The target was a bacterial protein containing a DUF2241 domain, with this sequence: MNAETDLAKLIQDLEPRTLPATYVFCSREDADYGDLSHTSPLASFVEPEGLTLVITRESADEEGLSYEGTFRCISLQVHSSLEAVGLTAAVTGELAARGISANVIAGYHHDHIFVPSHQAESALRLLETMSARR

The starting design was a 70-residue minibinder: SRPLTPEERQALGARAAEELRPIAERTREETERYARENGLKIRLTVGPVVLRTPEGLQFALNISPIPLPN

Co-folded model of the target and the binder:
């Protein structure tokens, strides 16, 4: 059936690619989805502490926003869907098994993986190795 | 397409959370099962996220595994 074949093919075709920009995570108390849209965040999500924005370091600096550490985004070129939960589980699990601090953002078409800049090469190699095991 | 008002974006986020809940729960379950099968102790945060793409804003899932001490 397509589910098992699709997962194996998705893993084989991951094609991870590190995006050129450097990102930071910023948090704003008492904000919600849609706030701070002028900073053009790549992603935003609500946490108990407020709205977390994923934006370029340059944008955060221009806005005077605080952040700790920098991150790179590894985009999985394979086209998947939110319903491909097996792919998301495998990617998330492999990163966790290696102690790589990650935010895995499972989009409608592609997964985006944010990792600390100093772990980006290790994360990329892990994903490439995962693809080669199939 | 045109910018959404803050009210429209807030309503969009709430609808996204509701629509994504079944997928988020399945993702949590599958990731925890994968972790268990591989001997990992992890804690997951799974929730909605608004992702900016060339096609516009879309809903996605943010998954943040945190390894737990053994």
């Amino acid at each position: 059936m397509n589910a098992e074949t699709d997962l194996a093919k998705l893993i084989q075709d991951l094609e991870p690619r590190t995006l050129p920009a450097t990102y930071v995570f910023c948090s704003r108390e008492d904000a919600d989805y849609g706030d701070l849209s002028h900073t053009s965040p790549l992603a935003s999500f609500v946490e108990p502490e407020g709205l977390t924005l994923v934006i370029t370091r340059e944008s955060a600096d221009e806005e005077g926003l605080s952040y700790e550490g920098t991150f790179r985004c590894i985009s999985l070129q394979v086209h998947s869907s939110l319903e491909a939960v097996g792919l998301t589980a495998a990617v998330t699990g492999e990163l966790a098994a290696r102690g790589i601090s990650a935010n895995v953002i499972a989009g409608y078409h592609h997964d985006h993986i944010f990792v600390p800049s100093h772990q980006a090469e290790s994360a990329l190699r892990l994903l490439e190795t995962m693809s080669a095991r199939r | 397409s045109r910018p959404l008002t803050p009210e429209e974006r807030q309503a969009l986020g709430a609808r996204a959370a509701e629509e994504l809940r079944p997928i988020a729960e399945r993702t949590r379950e599958e990731t925890e099962r994968y972790a268990r099968e591989n001997g990992l102790k992890i804690r997951l945060t799974v929730g909605p996220v608004v992702l900016r793409t060339p096609e516009g804003l879309q809903f996605a899932l943010n998954i943040s595994p945190i390894p737990l001490p053994n």

All structures and binding changes described here were predicted computationally, and none was measured.

The binder sat on the target with one helix and two strands. In the first strand, Val50 and Arg52 made backbone hydrogen bonds with target Ser44 and Leu42. In the second, Leu61 and Ile63 paired with target Ala106 and Val104. The binder's helix ran from the target loop around Tyr33 to the target helix bearing Ala89 and Glu94. This design was the first baseline.

## Round 1

Gln10→Leu changed a helix residue resting on target Asp32, and Ile63→Ser changed a second-strand residue lying against target Thr88 and Val104. Predicted binding was weaker, and the baseline stayed. The variant could not be placed reliably on the target. Serine may have removed useful nonpolar packing, but the two edits were not separated.

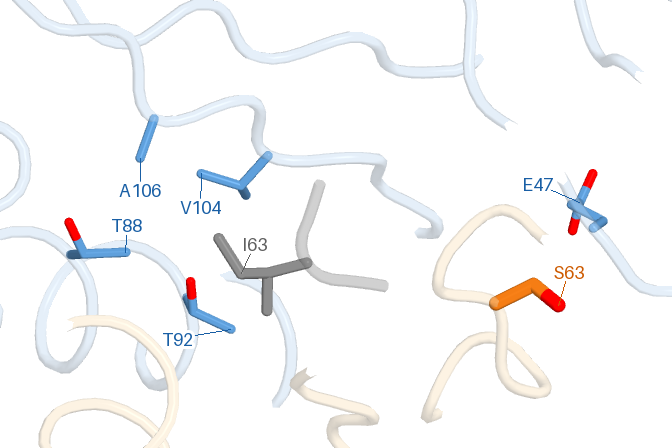
Ile63→Ser overlaid on the baseline pose, with the old side chain gray, the new one orange, and target residues including Thr88 and Val104 blue. Each close-up shows one of several predicted models, with close polar atoms joined by dashes; some don't hold up in repeat predictions, and the text doesn't count them.

## Round 2

Leu51→Ala and Leu61→Ala shortened a side chain on each strand. Leu51 had touched target Leu42 and Ile105, and Leu61 had touched target Leu82. The pair was expected to hurt binding and was dropped. No dependable pose emerged, possibly because alanine was too small to cover one or both hydrophobic patches.

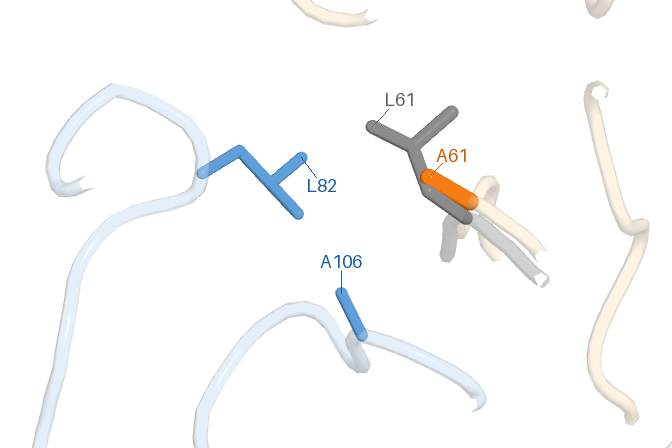
Leu61→Ala beside target Leu82 and Ala106.

## Round 3

The edits were Arg9→Gln in the helix and Phe59→Met in the second strand. Arg9 had lain against target Tyr33 and Gly34, hydrogen bonding to the latter's backbone, while Phe59 had only grazed target Leu82 and Tyr108. Predicted binding was much stronger, and the variant became the baseline.

Gln9 kept the loop contacts and added a hydrogen bond to target Ser37. Met59 settled against target Tyr108, and binder Leu20 now reached target Leu82. The shorter amide may have suited the loop, and flexible methionine may have fitted where a rigid ring could not. Either edit could have driven the gain.

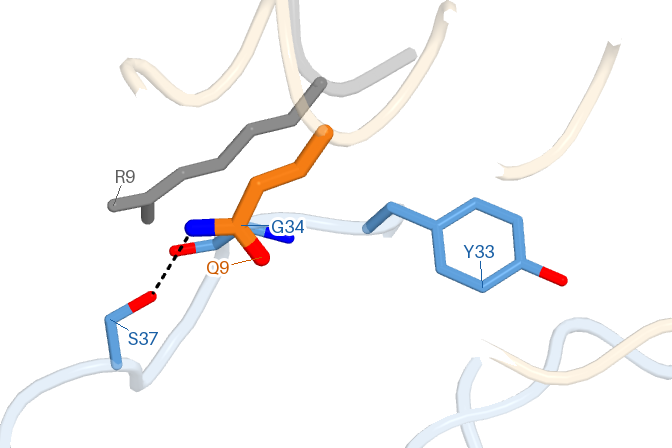
Arg9→Gln with target Tyr33, Gly34 and Ser37.

## Round 4

Gly13→Ser and Glu30→Ser altered two helix positions with only marginal contacts, Gly13 near target Tyr33 and Glu30 near target Val85 and Ala89. Together they were predicted to be strongly deleterious, so neither was kept. The pose became uncertain, and such light original contacts did not explain so large a loss.

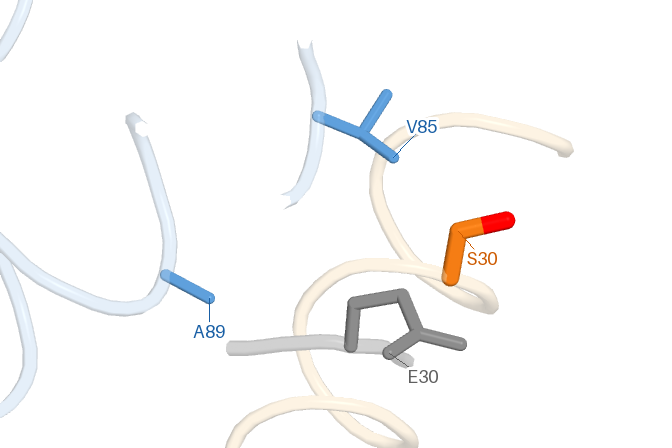
Glu30→Ser near target Val85 and Ala89.

## Round 5

Val50→Leu and Arg52→Val both fell in the first strand. Besides their backbone pairing, Val50 had touched target Tyr33, and Arg52 had rested on target Leu42 and hydrogen bonded to the backbone of target Ser40 and Pro41. Predicted binding was much weaker, leaving the baseline in place. There was no trustworthy pose to inspect. Valine lacks arginine's reach and hydrogen-bond donors, which offered one possible cause.

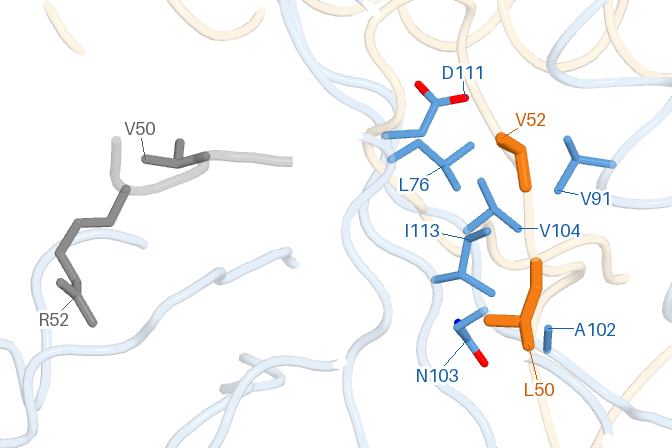
Val50→Leu and Arg52→Val superimposed on the baseline pose, with target residues including Ala102, Asn103 and Val104.

## Round 6

Pro48→Gly replaced a first-strand residue that skimmed target Tyr33 and Phe45, while Arg52→Leu replaced the partner of target Ser40, Pro41 and Leu42. This combination was expected to hurt badly and was set aside. Again the binder had no reliable placement. Two large losses now shared the removal of Arg52, suggesting that its polar contacts mattered, though glycine could also have loosened the strand.

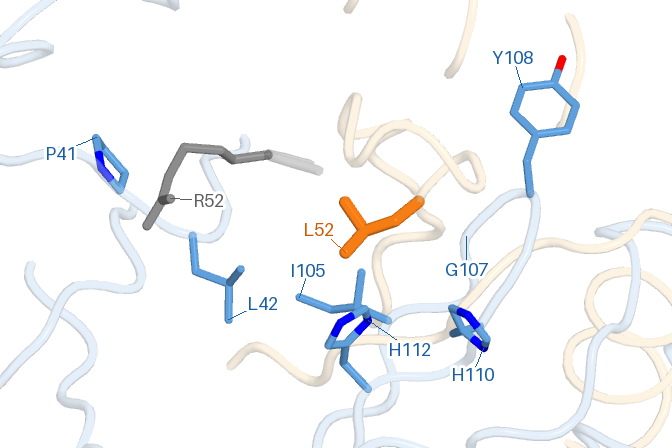
Arg52→Leu laid over the baseline pose, with target residues including Pro41, Leu42 and Tyr108.

## Round 7

Val50→Ser was paired with Asn62→Leu. Val50 had leaned on target Tyr33, and Asn62, in the second strand, had touched target Phe45 and Ile105 and hydrogen bonded to target Asn103. Predicted binding was far weaker, and the baseline held.

Ser50 kept its Tyr33 contact and backbone pairing, but Leu62 retained only target Phe45. Binder Gln9 and Gln10 also lost contacts with the target loop. A polar residue at position 50 may have supported that region less well, or leucine may have been the wrong shape at 62.

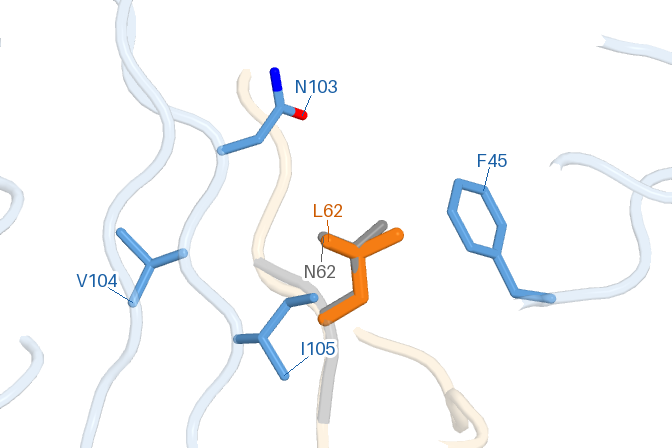
Asn62→Leu with target Phe45, Asn103 and Ile105.

## Round 8

In the second strand, Leu61→Phe enlarged the residue against target Leu82, and Ser64→Asn lengthened a hydrogen-bond partner of target Asn103. The pair was predicted to be neutral and was not adopted. Phe61 added packing with target Ala106, and Asn64 with Asn103, while binder Val49 lost contact with target Ala43 and Ser44. These gains and losses may have cancelled.

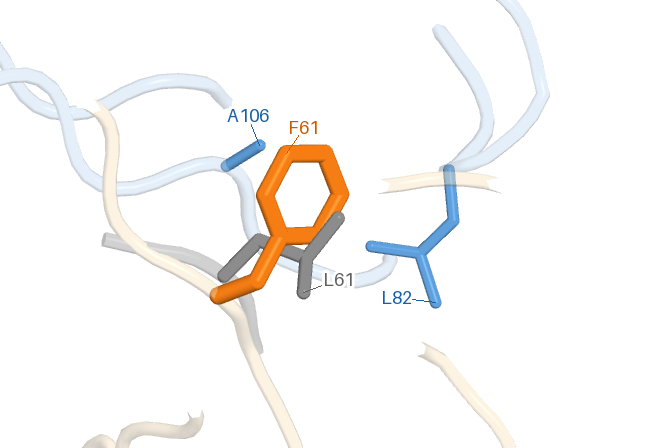
Leu61→Phe next to target Leu82 and Ala106.

## Round 9

Val49→Ala and Val50→Leu changed neighbours in the first strand. Val49 had contacted target Ala43, Ser44 and Phe45, and Val50 had contacted target Tyr33. The edits were expected to help, and both entered the baseline.

Ala49 touched only Phe45, Leu50 kept the same partners as valine, and binder Asn62 lost its hydrogen bond to target Asn103. The contacts thus gave no clear reason for the gain, although leucine may have covered the tyrosine ring better. Its acceptance here pointed further toward Arg52→Val as the problem in round 5.

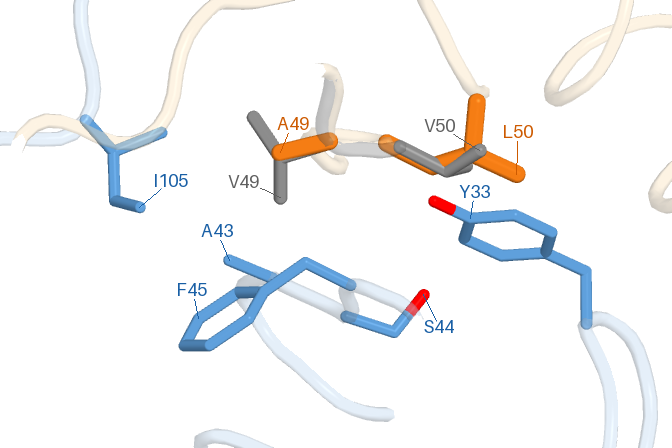
Val49→Ala and Val50→Leu among target Tyr33, Ala43, Ser44 and Phe45.

## Round 10

The second strand received Asn62→Ile and Pro65→Val. Asn62 had rested on target Phe45 and Ile105, while Pro65 had scarcely reached target Ser101, Ala102 and Asn103. Predicted binding was stronger, making this the new baseline.

Ile62 packed against target Phe45, Asn103 and Ile105. Val65 met target Thr92 and formed a backbone hydrogen bond with target Ala102. Binder Pro67 gained target Ala96 and Gly99, although binder Thr27 and Thr31 lost some helix contacts. Proline has no backbone NH to donate, so replacing it plausibly extended the strand pairing, but neither edit was tested alone.

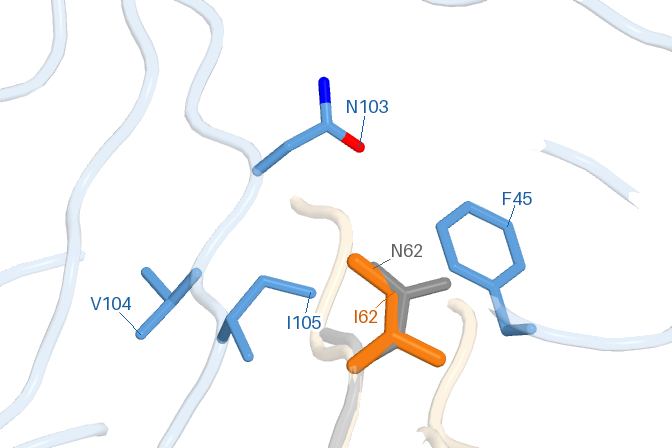
Asn62→Ile against target Phe45, Asn103 and Ile105.

## Round 11

Ala60→Ile and Ile62→Phe added bulk to the second strand. Ala60 had brushed target Ile105, Ala106 and Gly107, and Ile62 had covered target Phe45, Asn103 and Ile105. The variant was predicted to be highly deleterious and was discarded.

Ile60 pressed more closely on its neighbours, and Phe62 reached target Phe25 but left Ile105. Binder Leu51 and Met59 lost target His112 and Tyr108, respectively. The larger side chains may have pushed the surrounding interface out of position.

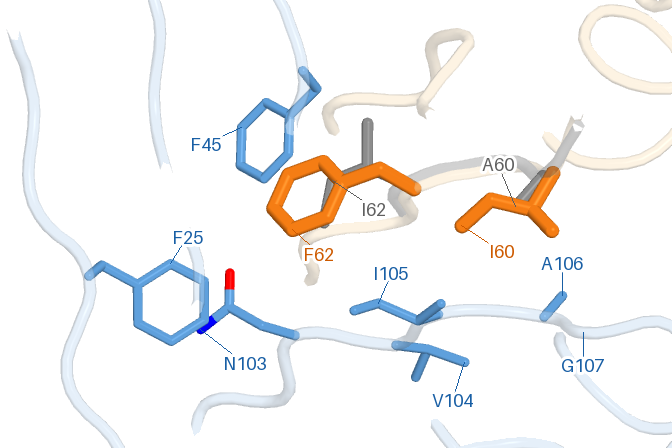
Ala60→Ile and Ile62→Phe with target residues including Phe25, Phe45, Ile105 and Gly107.

## Round 12

Gln10→Arg came with Ile62→Ser. Gln10 had touched target Asp32 and Tyr33 and hydrogen bonded to the Tyr33 backbone; Ile62 had lain across target Phe45, Asn103 and Ile105. Predicted binding was essentially unchanged, as was the baseline. Arg10 kept the packing without the hydrogen bond, and Ser62 touched only Phe45. Extensive nonpolar contact at 62 seemed dispensable, unless arginine near the acidic Asp32 compensated.

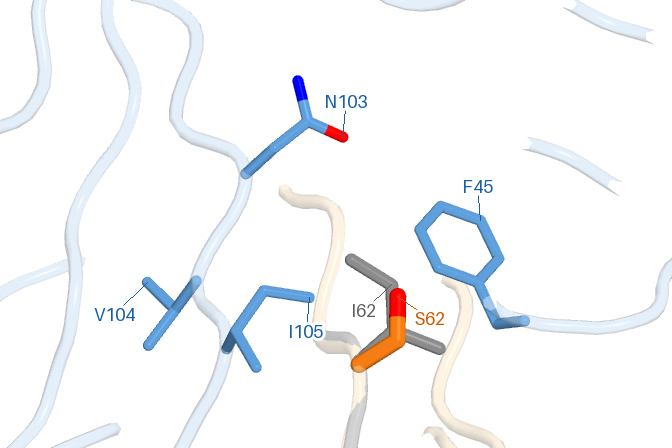
Ile62→Ser near target Phe45, Asn103 and Ile105.

## Round 13

Gln10→Arg, beside target Asp32 and Tyr33, was next combined with Thr27→Ile, at a helix position touching target Val85. The effect was predicted to be neutral, and neither edit was carried forward. Arg10 again lacked the hydrogen bond, Ile27 still met only Val85, and binder Ala49 slipped off target Phe45. The more hydrophobic residue at 27 apparently found little extra surface to bury.

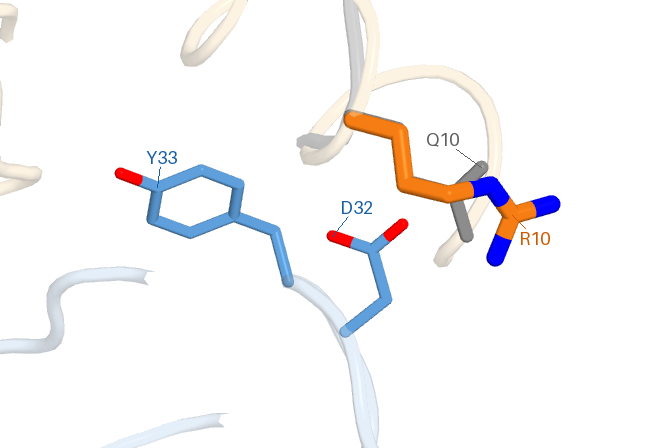
Gln10→Arg beside target Asp32 and Tyr33.

## Round 14

Leu20→Phe in the helix and Leu61→Arg in the second strand replaced two leucines that had contacted target Leu82. They were expected neither to help nor to hurt, so the baseline remained.

Phe20 met target Tyr108, which binder Met59 no longer touched. Arg61 kept the backbone pairing with target Ala106, lay against that residue and hydrogen bonded to the backbone of target Ser81. The new contacts may have offset the lost Leu82 packing.

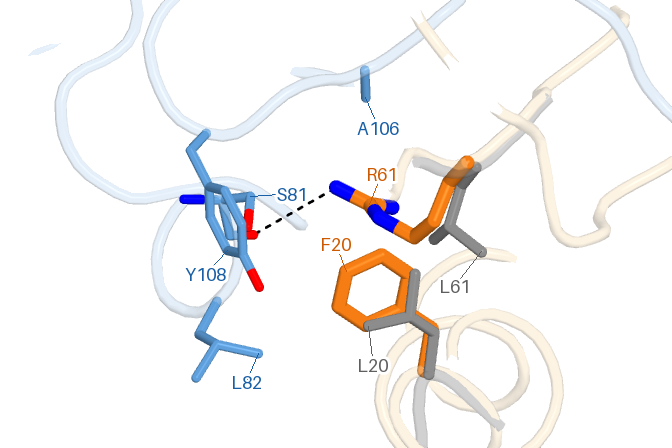
Leu20→Phe and Leu61→Arg with target Ser81, Leu82, Ala106 and Tyr108.

## Round 15

The helix edits were Gly13→Glu and Glu30→Met. Gly13 had lightly touched target Tyr33, and Glu30 by now rested on target Val85. Predicted binding was weaker, and the edits were rejected.

Glu13 only grazed target Tyr33 and Val46, and Met30 sat loosely near target Val85, Gly86 and Ala89. Binder Gln9 lost its hydrogen bonds to target Gly34 and Ser37. A side chain at 13 might have displaced the helix from this loop, which would fit round 4, but both rounds also removed Glu30.

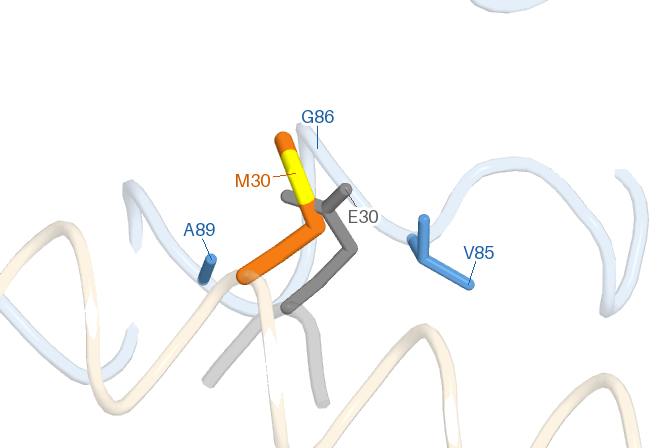
Glu30→Met near target Val85, Gly86 and Ala89.

## Round 16

Thr31→Ile changed a helix residue on target Ala89, and Ile62→Asn restored the original residue where isoleucine had touched target Phe45, Asn103 and Ile105. Predicted binding stayed about level, and the baseline was retained.

Ile31 still met Ala89. Asn62 hydrogen bonded to Asn103 as binder Ser64 gave up that bond, and binder Ile63 lost its packing with target Thr88 and Val104. Tolerance of this reversal suggested, without proving it, that Val65 had mattered more than Ile62 in round 10.

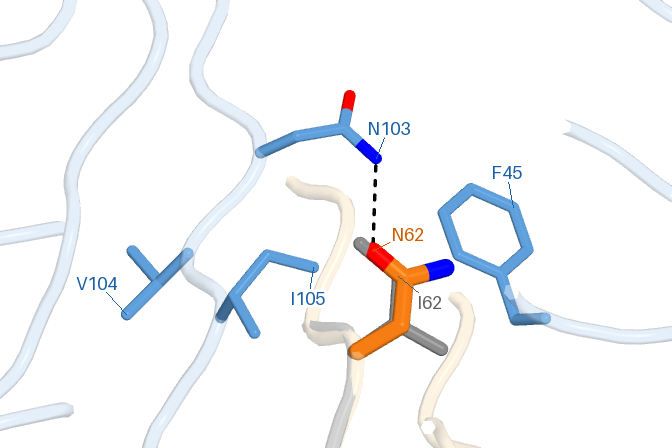
Ile62→Asn with target Phe45, Asn103 and Ile105.

## The final design

The best design came from round 10 and carried Arg9→Gln, Val49→Ala, Val50→Leu, Phe59→Met, Asn62→Ile and Pro65→Val. Its modelled interface was confident, and its predicted binding was much stronger than that of the start.

Its sequence was: SRPLTPEEQQALGARAAEELRPIAERTREETERYARENGLKIRLTVGPALLRTPEGLQMALIISVIPLPN

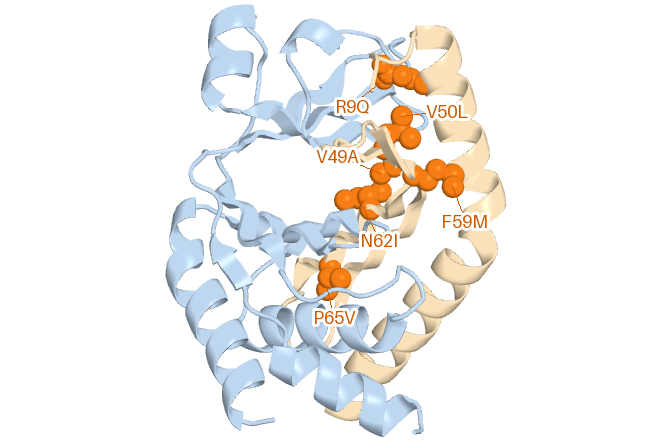
The final complex, with the target pale blue, the binder pale orange, and side chains that differ from the start as orange spheres.

## What the predictions favored

The predictions favored backbone pairing along two target strands: binder positions 50 and 52 with target Ser44 and Leu42, and positions 61, 63 and 65 with target Ala106, Val104 and Ala102. Because edits came in pairs, side-chain preferences remained inferences. The favored binder had hydrogen-bonding glutamine at 9, arginine at 52, methionine at 59, alanine at 49, and aliphatic residues at 50, 51, 63 and 65. Position 61 accepted leucine, phenylalanine or arginine, and 62 accepted isoleucine, asparagine or serine.

The changes to avoid, by these predictions, were replacing binder Arg52, putting serine at 50 or 63, trimming both Leu51 and Leu61, enlarging 60 and 62 together, and replacing Gly13 and Glu30 together.